Side-chain swaps in an antibody Fv against Mediator subunit 31

The target was Mediator of RNA polymerase II transcription subunit 31 from Eremothecium gossypii: MSAKSSEPPFEPSSEGEQLPSRFEVELEFVQSLANIPYVTFLLTQHQIWQDPRFKAYLKYLEYWCEPPYTQFIVYPNCLFVLKLLNSFLDKAVENEDGILEGAEDLPKVIQMQGGEWMNQMVERWRG

The starting Fv, with heavy (HC) and light (LC) chains each numbered sequentially: VH: QVQLVQSGAEVKKPGASVKVSCKASGYTFTFYVMNWVRQATGQGLEWMGWINPDGDEAGYAQKFQGRVTMTRNTSISTAYMELSSLRSEDTAVYYCARGMIGYGGRPFAYWGQGTTVTVSS VL: QSVLTQPPSVSAAPGQKVTISCSGSSSINEFAPMSWYQQLPGTAPKLLIYDNNNRPSGIPDRFSGSKSGTSATLGITGLQTGDEADYYCGTLDLSGKPTIVFGGGTKLTVL

The predicted pose of the binder on its target:
Amino acid sequence: MSAKSSEPPFEPSSEGEQLPSRFEVELEFVQSLANIPYVTFLLTQHQIWQDPRFKAYLKYLEYWCEPPYTQFIVYPNCLFVLKLLNSFLDKAVENEDGILEGAEDLPKVIQMQGGEWMNQMVERWRG
Amino acid sequence: QVQLVQSGAEVKKPGASVKVSCKASGYTFTFYVMNWVRQATGQGLEWMGWINPDGDEAGYAQKFQGRVTMTRNTSISTAYMELSSLRSEDTAVYYCARGMIGYGGRPFAYWGQGTTVTVSS
Amino acid sequence: QSVLTQPPSVSAAPGQKVTISCSGSSSINEFAPMSWYQQLPGTAPKLLIYDNNNRPSGIPDRFSGSKSGTSATLGITGLQTGDEADYYCGTLDLSGKPTIVFGGGTKLTVL
């Protein structure tokens, strides 16, 4: 958690008080999906998106889309991107070079459809 | 020092309702989701749901949907769990529980002492 | 169907080591972190392990946790008679909306 006014309570309980908790790491990562250049970079990393464990991790992170966890999300479009990525990866087909078909179009799809997701997330995220 | 202190034991007849209280101290009550977990005699732990004291949002396990209501009174830092249409299988110890700091209401680091509810037929 | 499966009981002598298993069904996501709770007779549960292998302050290092896939293990070394208790694993079940689930519990007897 990096935002001061929306951060969880200030008392860390982990063994290394300088190290972020698992919860904080997951929250930071899921919110980084709002950064479209970063998502585009991830999609070019063949070994990452082909890894079934990474796909399982992205599915796991969908818990942030449900209360009470939604209350911690500062950048709600990250949840739209997460859902879109998981939908894309479920249907993913590699071309002859081992590159996922349609990955290069994904940033445009995110921008085109993100507005509606943002409206829905803002209504839930407030509560 | 986080403390969760629950109301005393209850004896109820089938069909009645019970409302268990959980008074919190030692932390900012509205910053943490409160969970409810029950345990029938000689049985395991069963999660019932949560209440977010910052607002009035609650979520319930499907098994209890329609019979359970979780509420709170923020002025006295107290959470409540009410279970209606009681049956003999609802006889259990009922716990309130709070998650660790920075873990979104889980895992449960702090527990109330438990409230025994007996439903005698 | 039980989401988290534990053996009903284990036993060992004082000073020995014991492990308690917790197996997740196919509905458990492999990244959902596992927690362990100790329940001494007549008391509320106490958090023993979180995030698969972390100990809260005050839990001695003879308690350890590990996880591989959806299966988790609680290890207890240097067993003491005071360790005689019920032990529960717990995690998030994300097959639908998020739900907290516990294993059925394991009774540890120290002989």

Every structure and binding outcome here was computed, and none was measured.

1. The variant with valine in place of HC Tyr32 was predicted to bind on par with the starting design, which remained the incumbent. This CDR-H1 tyrosine had only grazed target Pro9, and valine grazed target Glu7. The pose shifted, and new contacts with the target's N-terminus may have offset losses at its Glu11 and Ala56.

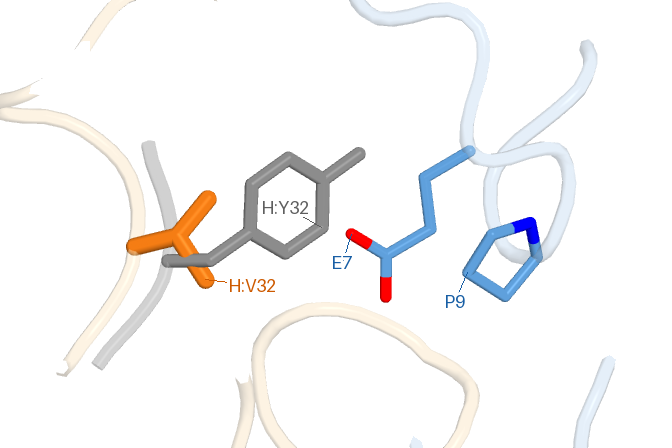
Valine (orange) in place of HC Tyr32 (gray), with target Glu7 and Pro9 (blue). Each close-up shows one of several predicted models, with close polar atoms joined by dashes; the discussion ignores those that don't recur across predictions.

2. Introduced into the incumbent, aspartate in place of HC Gly102 and tyrosine in place of LC Phe31 produced a predicted loss in binding. The CDR-H3 aspartate gained a hydrogen bond to target Ser21. The CDR-L1 tyrosine still lay against target Arg53, Ala56, Tyr57 and Tyr60, but traded a backbone hydrogen bond to target Arg22 for a bond to the Arg53 backbone. Burying polar groups may have been costly, though neither swap was tested alone.

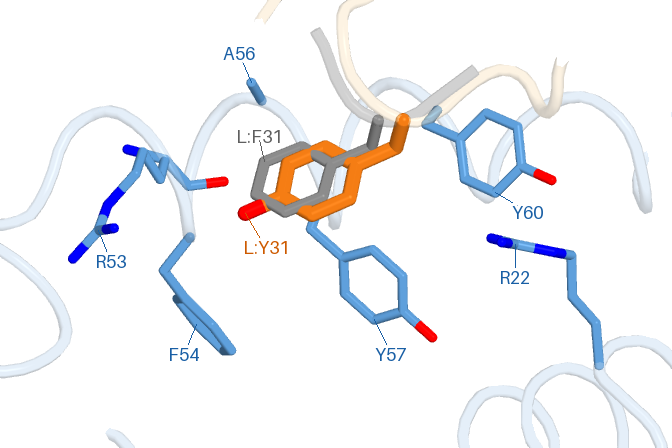
Tyrosine in place of LC Phe31, with target Arg22, Arg53, Ala56, Tyr57 and Tyr60.

3. Where tyrosine was put in place of LC Pro98, modelled affinity fell sharply. The CDR-L3 proline had nestled against target Tyr63, Glu66 and Tyr69, whereas the variant could not be placed reliably. The site probably needed proline's compactness or rigidity.

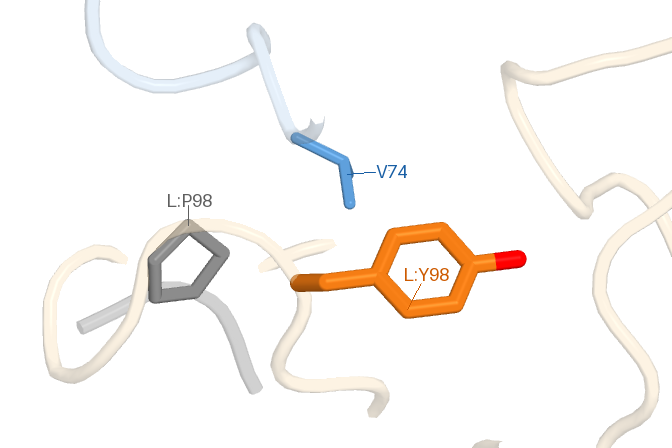
Tyrosine in place of LC Pro98, with target Val74 and the old binder overlaid on the new pose.

4. With lysine in place of HC Tyr32, the binder's predicted hold was essentially unchanged. Lysine merely brushed target Pro8, as tyrosine had brushed Pro9. Elsewhere, HC Asp54 gained a salt bridge to target Lys4, and HC Asn52 lost its hydrogen bond to target Gln71. Aromatic, branched and charged side chains had now fared alike, suggesting a peripheral position.

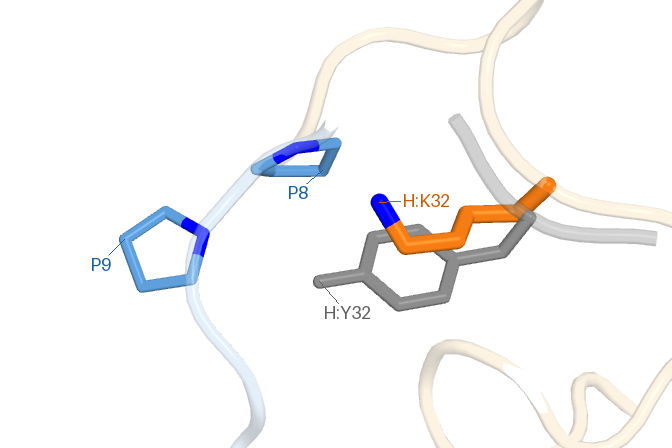
Lysine in place of HC Tyr32, with target Pro8 and Pro9.

5. The computed effect of valine in place of HC Glu57 and tyrosine in place of LC Pro33 was strongly unfavorable. The CDR-H2 glutamate had rested on target Pro67, and the CDR-L1 proline on target Arg22 and Tyr60. No dependable pose emerged, and either swap could have been responsible.

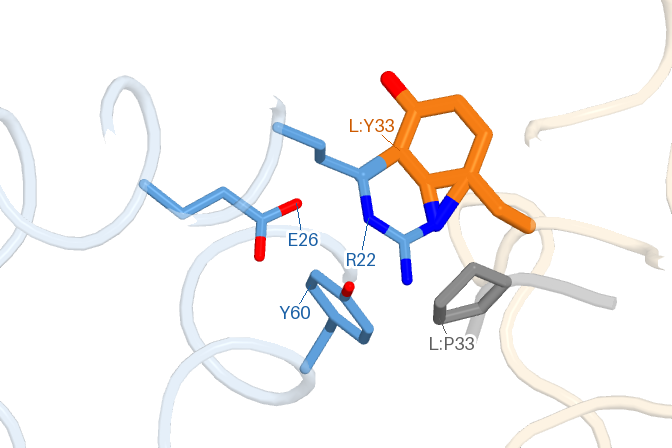
Tyrosine in place of LC Pro33, with target Arg22, Glu26 and Tyr60.

6. The variant with isoleucine in place of HC Tyr103 and glutamine in place of LC Pro33 was predicted to bind more weakly than the incumbent. In a shifted pose, the CDR-H3 residue left target Phe23 for Pro8 and Phe72. Glutamine hydrogen-bonded to target Arg22 but lacked proline's contact with target Tyr60. Both pairs that removed this proline had fared worse, hinting that it shaped the loop.

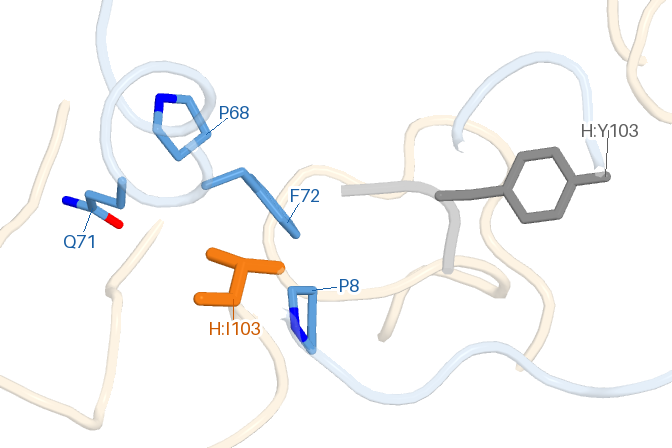
Isoleucine in place of HC Tyr103, with target Pro8, Pro68, Gln71 and Phe72 and the old binder overlaid on the new pose.

7. Introduced into the incumbent, aspartate in place of HC Met100 produced a large loss in predicted binding. Methionine had made no lasting target contact, so contacts did not explain why the pose became uncertain. It may have supported CDR-H3 in a way that a short, charged side chain could not.

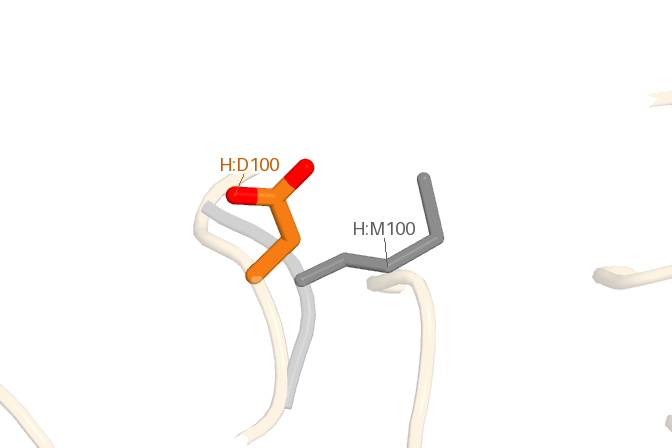
Aspartate in place of HC Met100, with the old binder overlaid on the new pose.

8. Where tryptophan stood in place of HC Gly104 and tyrosine in place of LC Asn29, expected affinity dropped steeply. The CDR-H3 glycine had skimmed target Phe23, Tyr69 and Phe72. The CDR-L1 asparagine had touched target Tyr60 and hydrogen-bonded to the target's Ala56 backbone. No trustworthy pose remained, perhaps because one or both rings lacked room.

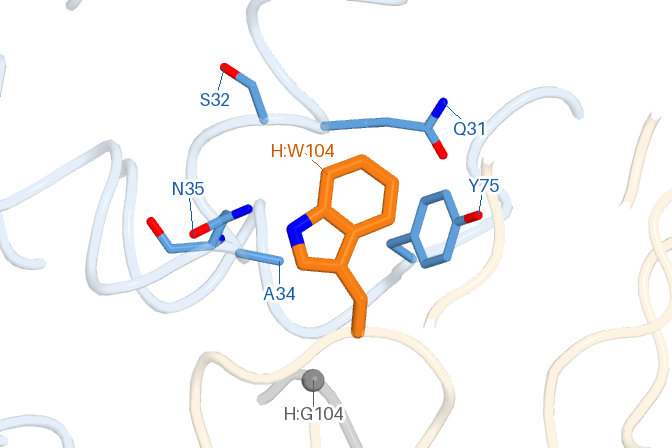
Tryptophan in place of HC Gly104, with target Gln31, Ser32, Asn35 and Tyr75 and the old binder overlaid on the new pose.

9. With leucine in place of HC Phe31, the modelled hold stayed about the same. Neither CDR-H1 side chain steadily engaged the target, which probably explained the tolerance, although some contacts came and went elsewhere.

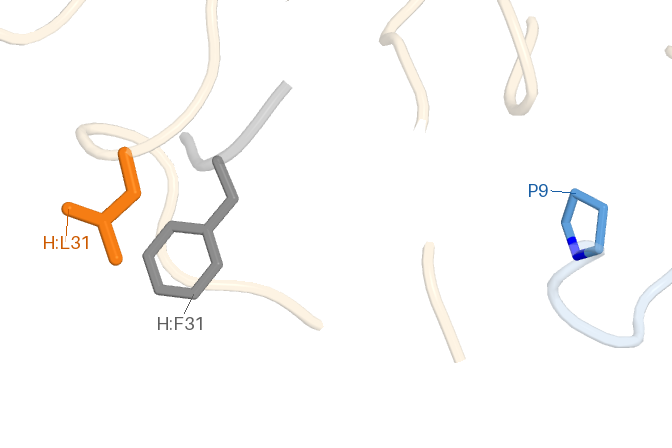
Leucine in place of HC Phe31, with target Pro9.

10. The predicted effect of methionine in place of LC Asn29 was highly unfavorable. Asparagine had fitted beside target Ala56 and Tyr60, but the variant had no well-defined pose. Methionine, like the earlier tyrosine, may have been too large for a spot so close to the helix.

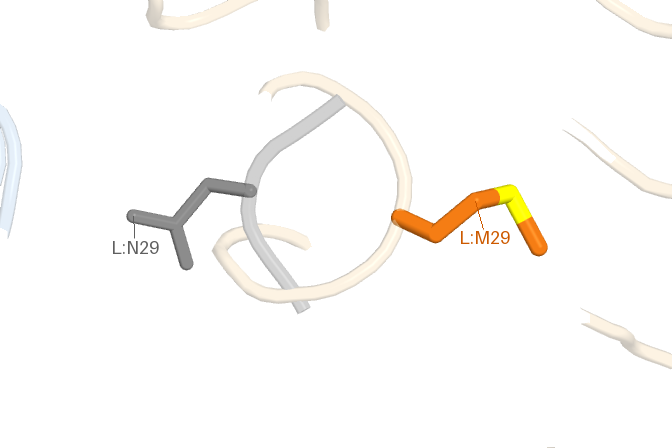
Methionine in place of LC Asn29, with the old binder overlaid on the new pose.

11. The variant with aspartate in place of LC Asn52 was predicted to bind more strongly and became the incumbent. The CDR-L2 asparagine had hardly reached target Arg22, whereas aspartate formed a salt bridge with it. Adding a complementary charge with almost no change in shape was the likely benefit.

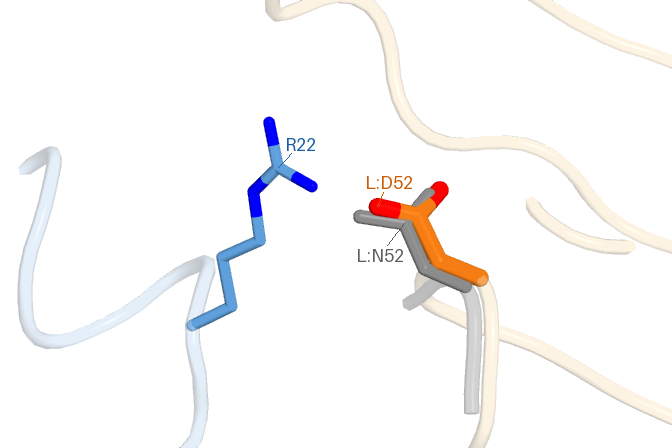
Aspartate in place of LC Asn52, with target Arg22.

12. Introduced into that incumbent, tryptophan in place of LC Phe31 produced a severe loss in computed binding. Phenylalanine had sat among target Arg53, Ala56, Tyr57 and Tyr60, and the variant found no convincing placement. The double ring probably overfilled this helical patch.

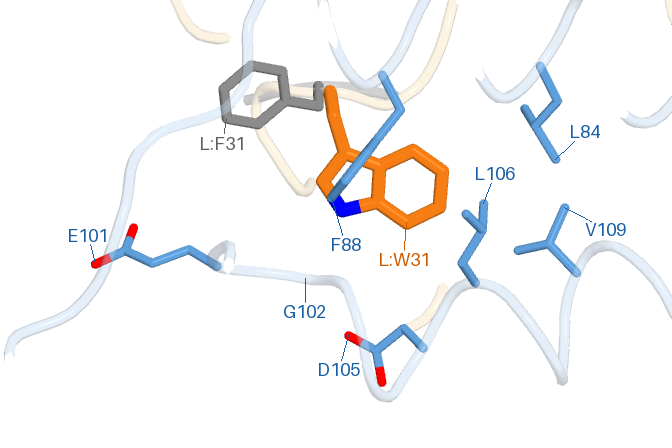
Tryptophan in place of LC Phe31, with target Leu84, Phe88, Asp105 and Leu106 and the old binder overlaid on the new pose.

13. Where threonine was put in place of LC Leu94, predicted affinity climbed, and the swap was carried forward. Both CDR-L3 side chains leaned on target Tyr60 and Tyr63. Elsewhere, LC Asp51 gained a hydrogen bond to the target's Arg22 backbone, and HC Ile101 reached target Phe10. The smaller, more polar residue may have let neighboring loops settle better.

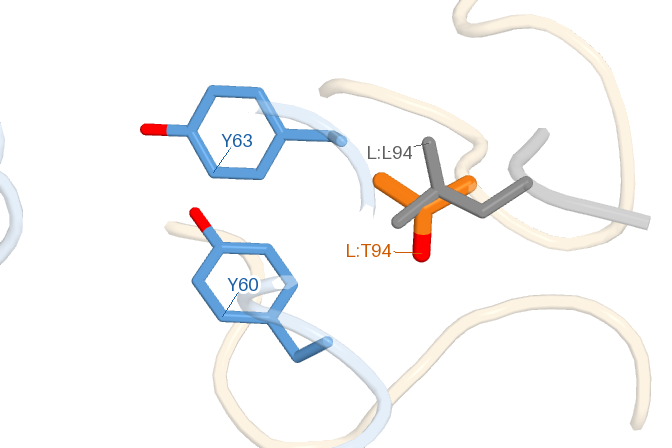
Threonine in place of LC Leu94, with target Tyr60 and Tyr63.

14. With aspartate in place of HC Phe31 and serine in place of LC Asn29, the modelled hold tightened slightly, and both swaps joined the incumbent. Phenylalanine had grazed target Ser5, while aspartate had no steady partner. In a shifted pose, serine stayed against target Tyr60 without the hydrogen bond to target Ala56, suggesting that small size mattered more than that bond. Neither swap could be credited alone.

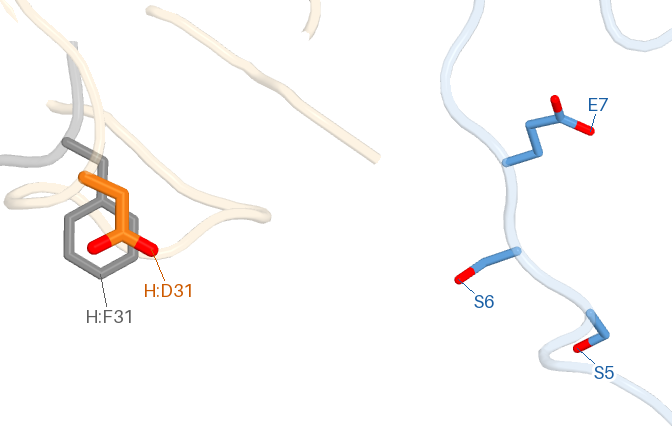
Aspartate in place of HC Phe31, with target Ser5, Ser6 and Glu7.

15. The computed effect of leucine in place of HC Trp50 was unfavorable. The CDR-H2 tryptophan had covered target Pro67 and Pro68, but leucine reached only Pro68. The pose moved, and HC Asn52 lost its hydrogen bond to target Gln71. Prolines stack well on aromatic faces, which likely favored the broad indole.

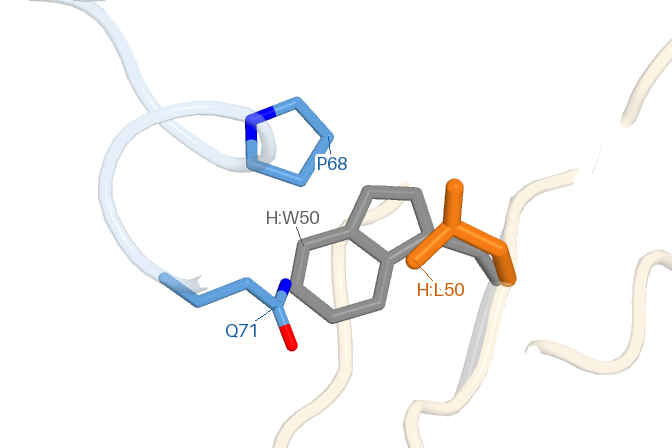
Leucine in place of HC Trp50, with target Pro68 and Gln71 and the old binder overlaid on the new pose.

16. The variant with proline in place of LC Lys97 was predicted to bind on par with the incumbent and was not kept. The CDR-L3 salt bridge to target Glu66 disappeared. In the shifted pose, however, target Glu11 gained a salt bridge with HC Arg98 and a hydrogen bond with HC Tyr32, which may have compensated.

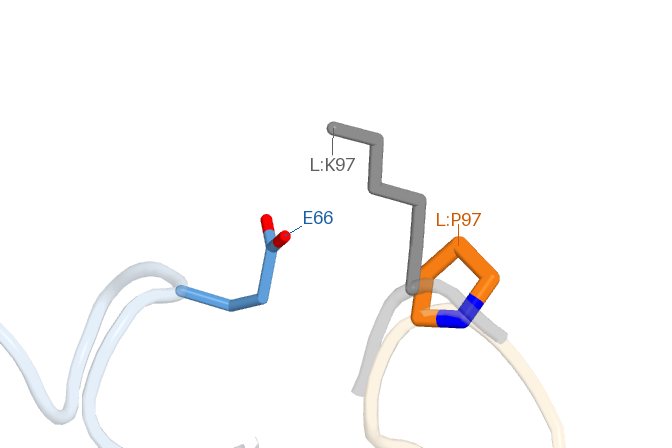
Proline in place of LC Lys97, with target Glu66.

The best design carried HC Asp31 and LC Ser29, Asp52 and Thr94, and was predicted to bind far better than the start: VH: QVQLVQSGAEVKKPGASVKVSCKASGYTFTDYVMNWVRQATGQGLEWMGWINPDGDEAGYAQKFQGRVTMTRNTSISTAYMELSSLRSEDTAVYYCARGMIGYGGRPFAYWGQGTTVTVSS VL: QSVLTQPPSVSAAPGQKVTISCSGSSSISEFAPMSWYQQLPGTAPKLLIYDDNNRPSGIPDRFSGSKSGTSATLGITGLQTGDEADYYCGTLDTSGKPTIVFGGGTKLTVL

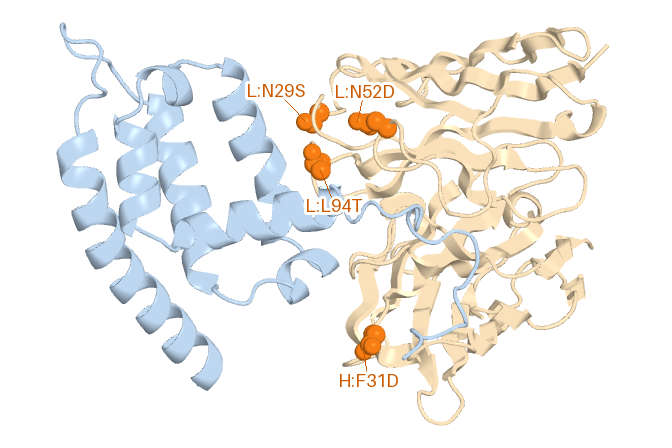
The final complex, with the target pale blue, the binder pale orange and the changed side chains as orange spheres.

The predictions favored a close-fitting light chain against the target's helices: phenylalanine at LC 31 beside target Tyr57 and Tyr60, a small polar residue at LC 29, threonine over leucine at LC 94, and proline at LC 98 and probably LC 33. They also favored aspartate at LC 52 opposite target Arg22, and a broad aromatic at HC 50 across target Pro67 and Pro68. HC 31, HC 32 and LC 97 tolerated the swaps tried. The changes to avoid, by these predictions, were extra bulk at LC 29, 31 or 98 and aspartate in place of HC Met100.